Substitutions in a nanobody directed at a DUF2158 domain-containing protein

The target was a DUF2158 domain-containing protein from Paracoccaceae.

Target sequence: MKVELGSVVYLKSGGPLMTVEELGEHADARCAWFVDLAVQREWFALAALQPQDPPKAGVASPAKKVVK

Starting nanobody, numbered sequentially along the chain: QVQLVESGGGSVQAGGSLRLSCAASGSVSSIFAMGWFRQAPGKEREGVAALTIISGLPYYANSVKGRFTVSLDNAKNTVYLQMNSLKPEDTALYYCAALKKPEGGGSSRGGFDYWGQGTQVTVSA

Predicted starting complex, target first:
């Protein structure tokens, strides 16, 4: 998977799932996520990000990433 | 500018279910995430659930995990909150909110940018 606008990513070092909000000009991306429903935004180098498929919407299971 | 219209609030007994809806109109392409907040009398407003529009990635407060589900109908620009296994402590005024894409560069922090009028949810013991 490549990192694009709207990709779900996490830091290779670990951390929460984030959404790529903007791709930068210097091999970086601004990612957004939430802590206690407060928005967090930071720029990360693309090399530090691991892309992941987003959770499937419409699945009956409530197994959201924040359930834990 | 974005307008948010909530619906689906009401009264229900503990253990019951309700589904809230929030329809967005106006500059909807500027929205990055939509979410639900609630405020009970005498308490600070707290986040309940949110979903990023482009990725579908959901987020939940610990107090509602496993009971509430946020979802999106992109065709209608509408976000839903399915509330199951309701408890009296879920009683609150529920607000829909939208977070816009940031202006300019740099890190951005702050709360959600657009807010609905709120819809009351009352859960009786």
């Amino acid at each position: 998977m490549k990192v694009e606008l709207g990709s779900v990513v996490y830091l290779k070092s670990g951390g929460p799932l984030m959404t790529v909000e903007e791709l930068g000009e210097h091999a970086d991306a601004r990612c957004a996520w939430f802590v206690d429903l407060a928005v967090q935004r930071e720029w990360f180098a693309l090399a530090a990000l691991q892309p992941q498929d987003p959770p499937k919407a419409g699945v009956a299971s409530p197994a959201k990433k924040v359930v834990k | 500018q974005v307008q948010l219209v909530e619906s689906g609030g009401g009264s229900v007994q503990a253990g019951g279910s309700l589904r809230l809806s929030c329809a967005a109109s106006g500059s909807v392409s500027s929205i990055f995430a939509m979410g639900w907040f609630r405020q009970a009398p005498g308490k600070e407003r707290e986040g309940v659930a949110a979903l990023t529009i482009i990725s579908g990635l959901p987020y939940y407060a610990n107090s509602v995990k496993g009971r509430f589900t946020v979802s999106l109908d992109n065709a209608k620009n509408t976000v839903y909150l399915q509330m199951n296994s309701l408890k009296p402590e879920d009683t609150a005024l529920y607000y829909c909110a939208a977070l816009k894409k940031p202006e300019g560069g740099g890190s951005s922090r702050g709360g959600f940018d657009y807010w609905g009028q709120g819809t009351q949810v009352t859960v009786s013991a």

Every structure and every judgement of binding reported here came from computational prediction, and none was measured.

1. When Ala33Pro was introduced into CDR1 of the starting nanobody, predicted binding was weakened. Ala33 had rested against target Phe34, but the variant could not be placed on the target with confidence. Proline restricts the backbone and lacks an amide hydrogen, so it may have distorted this end of the loop.

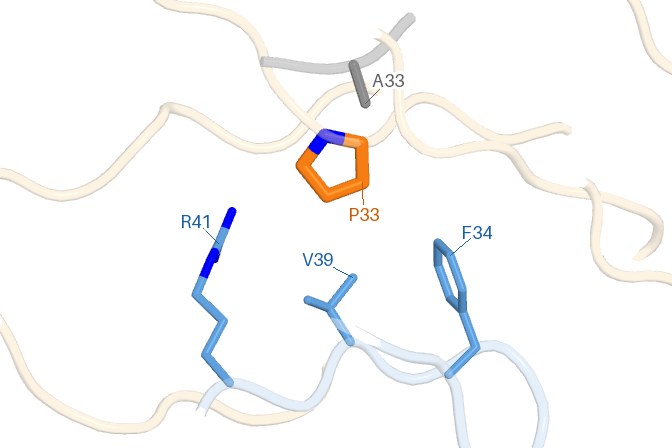
Ala33Pro beside target Phe34, Val39 and Arg41, with the old side chain in gray, the new one in orange and target residues in blue. In every panel, a dashed line is a polar contact in that particular model; some don't hold up in repeat predictions, and the text doesn't count them.

2. Ala50Asp, in CDR2, was predicted to bind far worse. Ala50 had only grazed target Phe34 and Leu37, and the variant yielded no reliable binding geometry. A likely cause was the cost of burying a charged carboxylate beside these hydrophobic side chains.

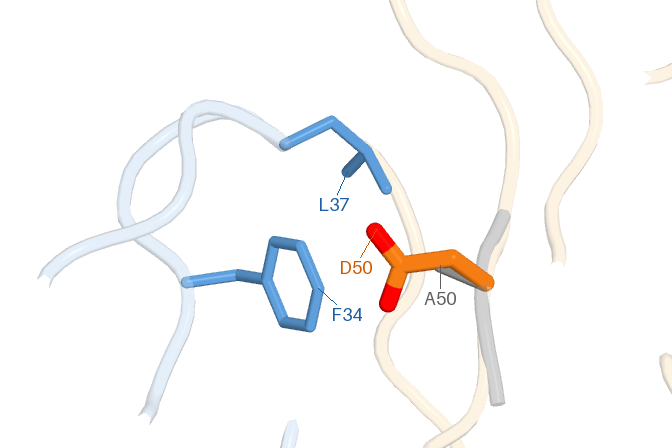
Ala50Asp, superimposed on the earlier design's pose, near target Phe34 and Leu37.

3. As a result of Pro102Ala, in CDR3, predicted affinity rose, and this variant became the current lead. Pro102 had lain against target Glu21, Arg30 and Arg41. Alanine kept the Arg41 contact and formed a backbone hydrogen bond to Glu21, plausibly because removing the proline ring freed an amide to act as a donor.

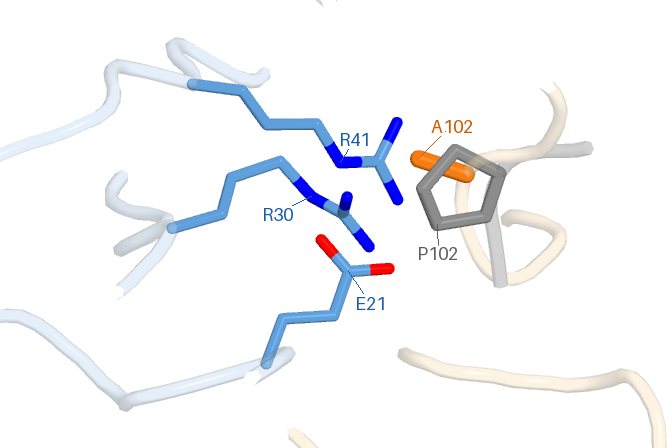
Pro102Ala with target Glu21, Arg30 and Arg41.

4. For Ala50Tyr, in CDR2, the prediction was that binding fell sharply. Where alanine had brushed target Leu37, tyrosine pressed against target Phe34. Binder Tyr59 also exchanged its hydrogen bond to the backbone of target Leu17 for one to that of target Asp36, suggesting that the large ring could be housed only by rearranging its surroundings.

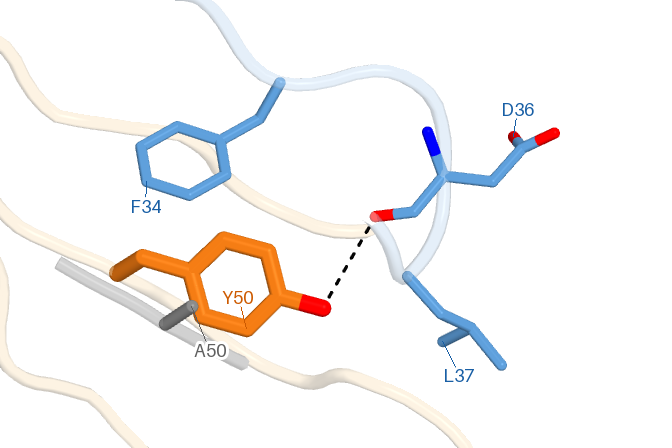
Ala50Tyr with target Phe34, Asp36 and Leu37.

5. Thr52Tyr, in CDR2, was judged a large loss for predicted binding. Threonine had touched and hydrogen-bonded to target Thr19. Tyrosine spread across target Thr19, Ala32, Trp33 and Phe34 and bonded to the Trp33 backbone. However, binder Ala33 and Leu99 both lost contact with Phe34, and binder Tyr59 lost its bond to target Leu17. The added bulk apparently displaced a better-fitting arrangement.

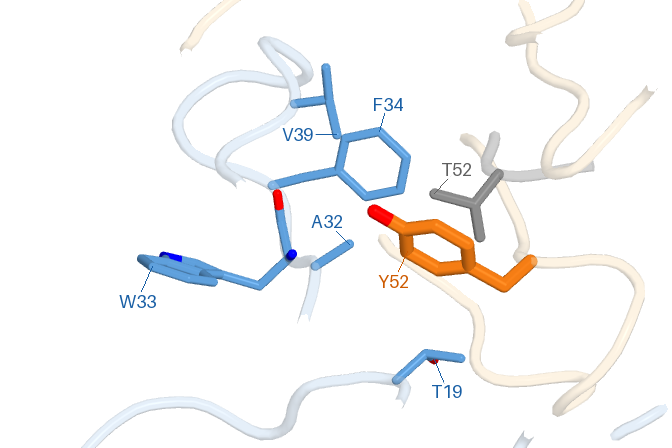
Thr52Tyr with target Thr19, Ala32, Trp33 and Phe34.

6. When Ala102Val was introduced into CDR3 of the current lead, predicted binding was essentially unchanged. Valine preserved the backbone bond to target Glu21 and the contact with Arg41, adding packing and a backbone bond to target Arg30. The backbones of binder Gly104 and Gly105 also bonded to target Glu22 and Arg30, respectively. These additions brought no evident benefit, and alanine was retained.

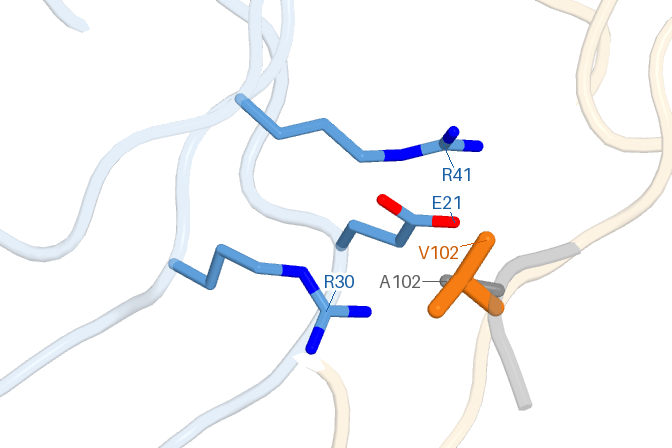
Ala102Val, with the old binder superimposed on the new pose, near target Glu21, Arg30 and Arg41.

7. Tyr59Leu, in CDR2, was predicted to bind worse. Tyrosine had bonded to the backbone of target Leu17 and lain against target Trp33 and Phe34, whereas leucine touched Phe34 and Leu37. Binder Ala50 gained contact with Leu37, while binder Ala33 lost Phe34. These changes alone did not establish the cause of the decline.

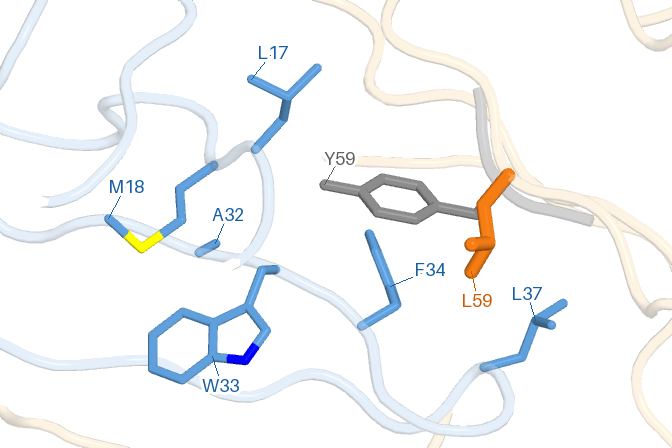
Tyr59Leu with target Leu17, Trp33, Phe34 and Leu37.

8. As a result of Ser108Gly, in CDR3, modelled affinity increased, and the substitution joined Pro102Ala in the current lead. Both residues made the same main-chain hydrogen bond with the backbone of target Arg41, but neighbouring binder Arg109 now reached target Ala38. The conformational freedom of glycine may have let the loop settle more comfortably along this strand.

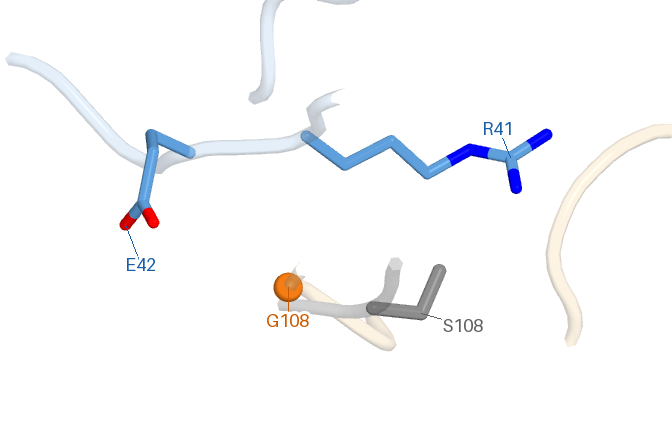
Ser108Gly, with the old binder superimposed on the new pose, near target Arg41 and Glu42.

9. For Thr52Val, in CDR2, the prediction was that binding improved, and valine was carried forward. In the current lead, Thr52 had touched target Thr19 without its earlier hydrogen bond, and valine kept that contact. The contacts therefore did not explain the gain, although replacing a hydroxyl with a methyl of similar size may have made the side chain easier to bury.

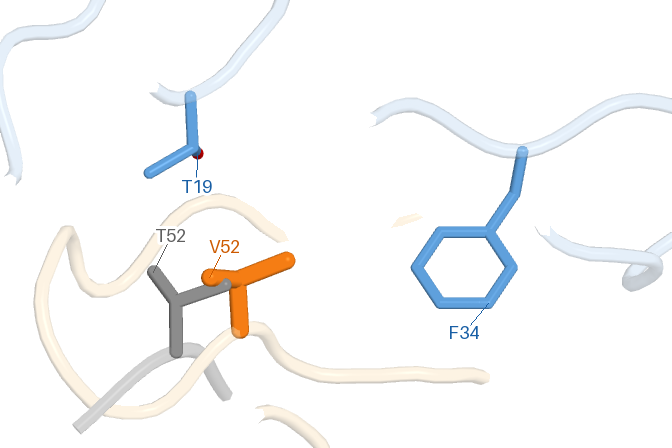
Thr52Val with target Thr19 and Phe34.

10. Leu99Phe, in CDR3, was judged strongly detrimental to predicted binding. Leucine had bridged target Phe34 and Val39. Phenylalanine kept Val39 but exchanged Phe34 for target Arg41, which binder Ser107 also came to touch. The rigid ring probably fitted poorly in a space suited to a smaller aliphatic side chain.

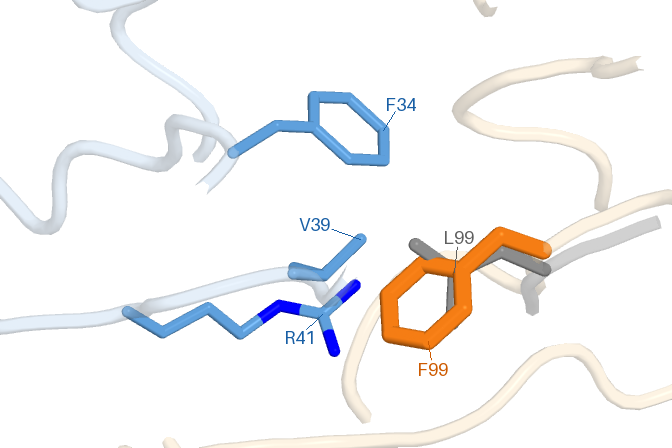
Leu99Phe with target Phe34, Val39 and Arg41.

11. When Phe112Met was introduced into CDR3, expected binding remained about the same, and the current lead stood. Methionine took over the contact with target Phe34, although binder Leu99 lost its own contact with that residue. A flexible hydrophobic side chain thus seemed an adequate replacement for the aromatic ring.

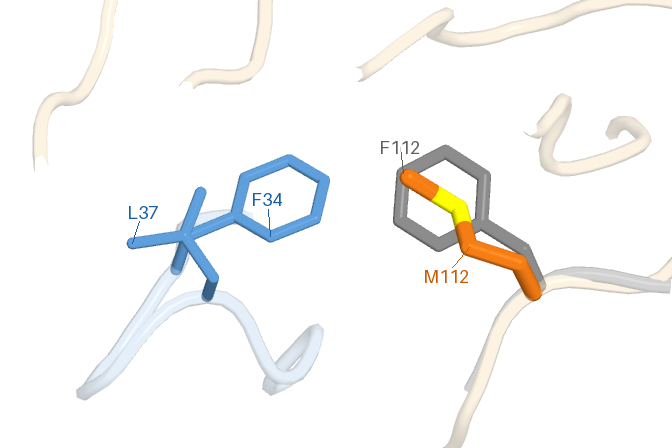
Phe112Met with target Phe34 and Leu37.

12. Gly105Leu, in CDR3, was predicted to make no appreciable difference and was not kept. The backbone bond to target Trp43 persisted, and leucine added packing against that residue. Target Arg30 also gained packing from binder Ala102 and a backbone bond from binder Gly104. The contacts left unexplained why this fuller interface fared no better.

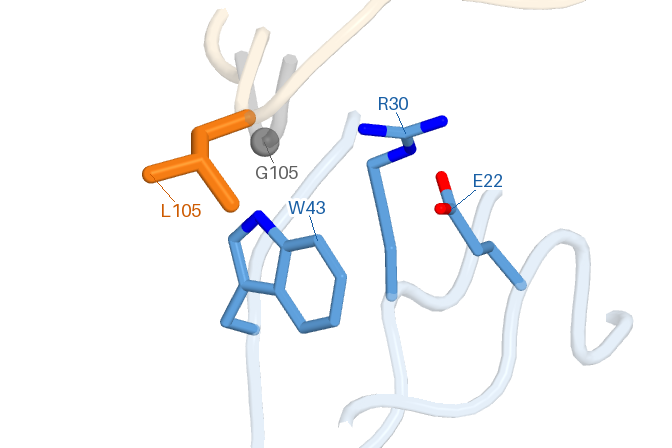
Gly105Leu with target Glu22, Arg30 and Trp43.

13. With Gly56Ala, in CDR2, predicted affinity was neither gained nor lost, and glycine stayed. Gly56 had made only glancing contact with target Lys65, and alanine found no consistent partner. The position appeared too peripheral for an added methyl group to matter.

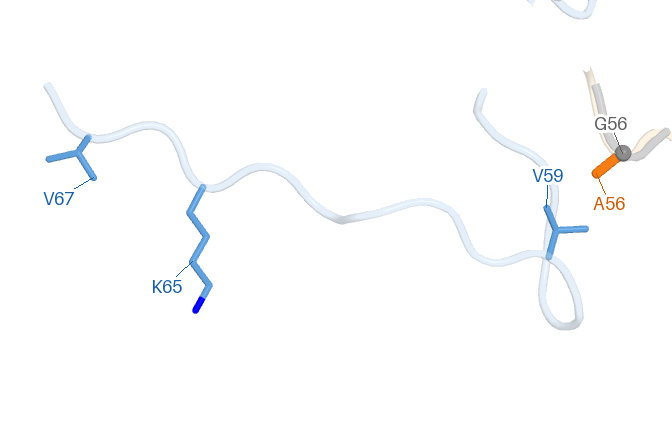
Gly56Ala with target Val59, Lys65 and Val67.

14. For Ala33Leu, in CDR1, the prediction was that binding dropped steeply. Leucine retained the contact that alanine had made with target Phe34 and extended to target Val39, as did binder Phe112. However, binder Leu99 shifted from Phe34 to target Arg41, and binder Gly110 lost its main-chain hydrogen bond with Val39. The larger residue seemed to crowd CDR3 out of its alignment with the target strand.

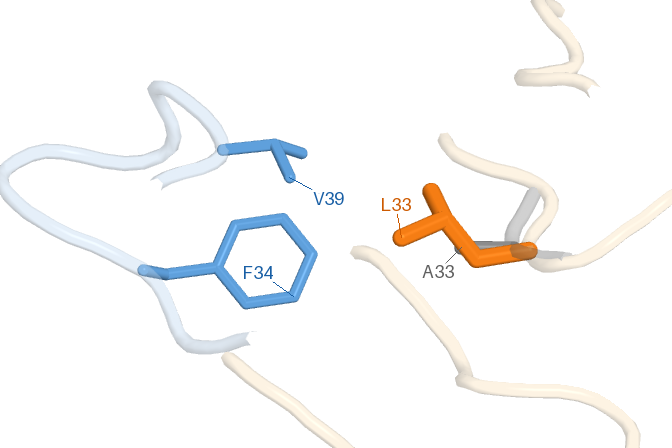
Ala33Leu with target Phe34 and Val39.

15. Ser107Tyr, in CDR3, was judged neutral for predicted binding and was not adopted. Serine had scarcely reached target Arg41, Glu42 and Trp43, whereas tyrosine lay against them. Any benefit from covering this partly charged surface may have been offset by the cost of stripping away its water.

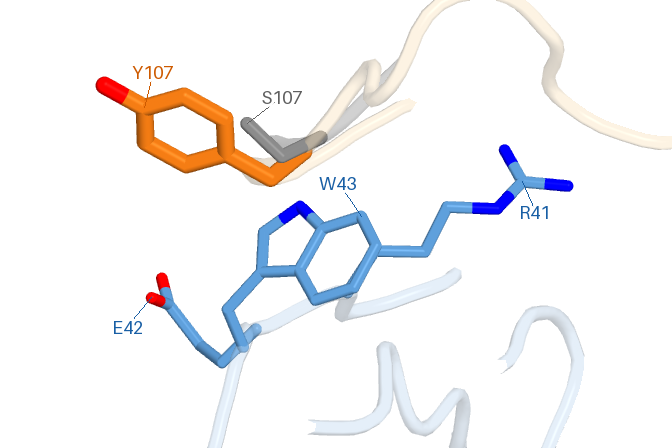
Ser107Tyr with target Arg41, Glu42 and Trp43.

16. When Ser55Tyr was introduced into CDR2, modelled binding was greatly weakened. Serine had sat against target Thr19 and hydrogen-bonded to it. Tyrosine gave up these interactions and touched target Gly6 instead, while binder Ile54 lost contact with target Leu5. Although tyrosine also carries a hydroxyl, it was presumably too long to reproduce the close fit of serine.

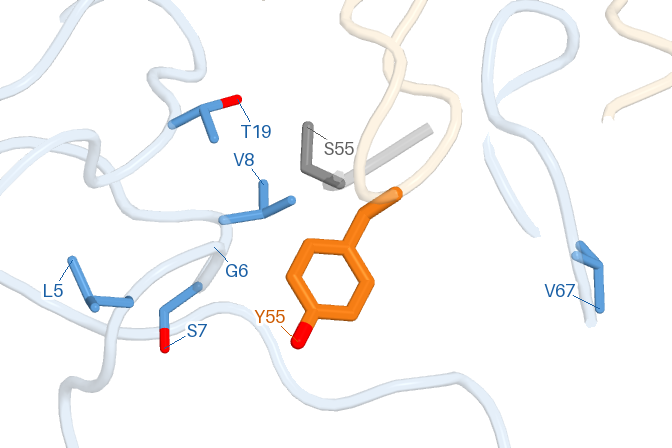
Ser55Tyr with target Leu5, Gly6, Val8 and Thr19.

17. Gly111Asp, in CDR3, was predicted to bind about as well as the current lead, which was retained. Glycine had skimmed target Val39, and aspartate made similarly faint contact with target Ala38 and Val39. The carboxylate could probably remain in solvent here, unlike at binder position 50.

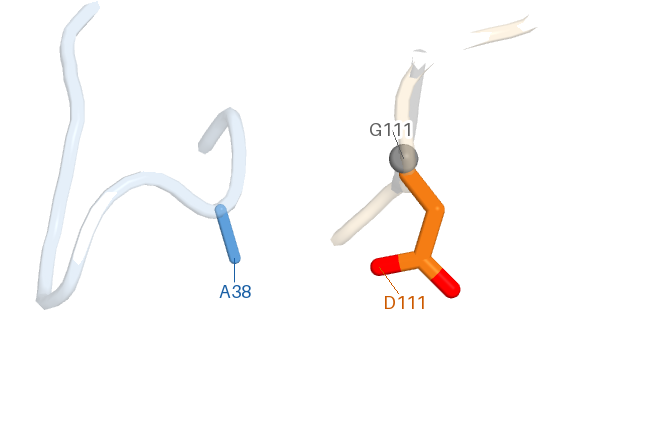
Gly111Asp with target Ala38.

18. With Tyr59Val, in CDR2, computed affinity neither rose nor fell appreciably, and tyrosine was kept. Valine lost the bond to target Leu17 and the contact with target Trp33, retained Phe34 and reached target Val67. Binder Val52 gained contact with Phe34 as binder Ala33 and Ala50 lost it. The Leu17 bond therefore appeared dispensable. Repacking by Val52, absent when Tyr59Leu was tested, might explain why valine was tolerated and leucine was not.

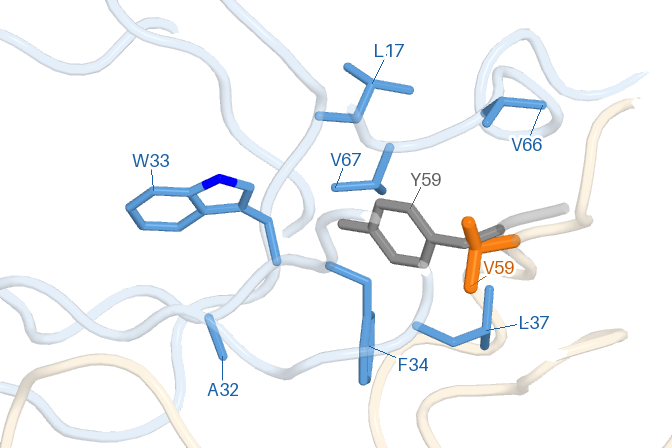
Tyr59Val with target Leu17, Trp33, Phe34 and Val67.

The best design overall was variant 9, which carried Thr52Val/Pro102Ala/Ser108Gly. It was predicted to bind far better than the starting nanobody, and its interface was modelled with confidence.

Final sequence: QVQLVESGGGSVQAGGSLRLSCAASGSVSSIFAMGWFRQAPGKEREGVAALVIISGLPYYANSVKGRFTVSLDNAKNTVYLQMNSLKPEDTALYYCAALKKAEGGGSGRGGFDYWGQGTQVTVSA

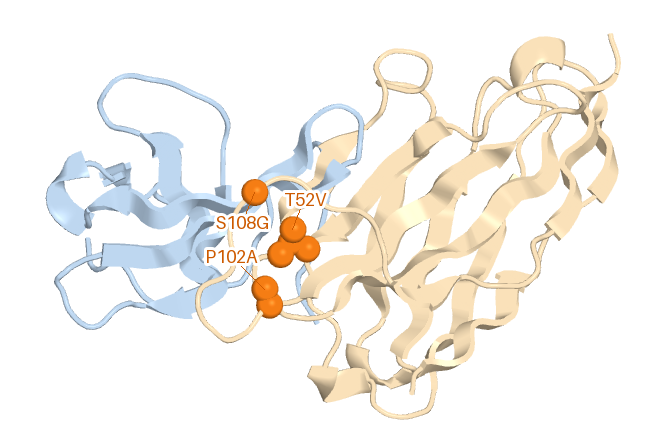
The whole final complex, with the target in pale blue, the binder in pale orange and the side chains that differ from the start as orange spheres.

Taken together, the predictions favored a closely fitted hydrophobic surface around target Phe34, formed by binder Ala33, Ala50, Tyr59, Leu99 and Phe112. Among the residues tested, alanine was preferred at positions 33 and 50 and leucine at 99. Position 112 accepted methionine, and position 59 tolerated valine, although leucine fared worse in an earlier lead. Beside target Thr19, the models favored compact binder residues: a nonpolar valine at 52 and a hydrogen-bonding serine at 55. Binder Phe32, Phe37, Ile54 and Leu57 supplied further packing but were not varied.

Much of CDR3 engaged the target through its backbone, bonding to target Glu21, Arg30, Val39, Arg41 and Trp43. Here the predictions favored alanine or valine over proline at binder position 102, and glycine at 108, while larger side chains at 105, 107 and 111 brought no gain. They argued against proline at 33, a negative charge at 50 and added bulk at 33, 50, 52, 55 or 99, where new contacts came at the expense of existing ones.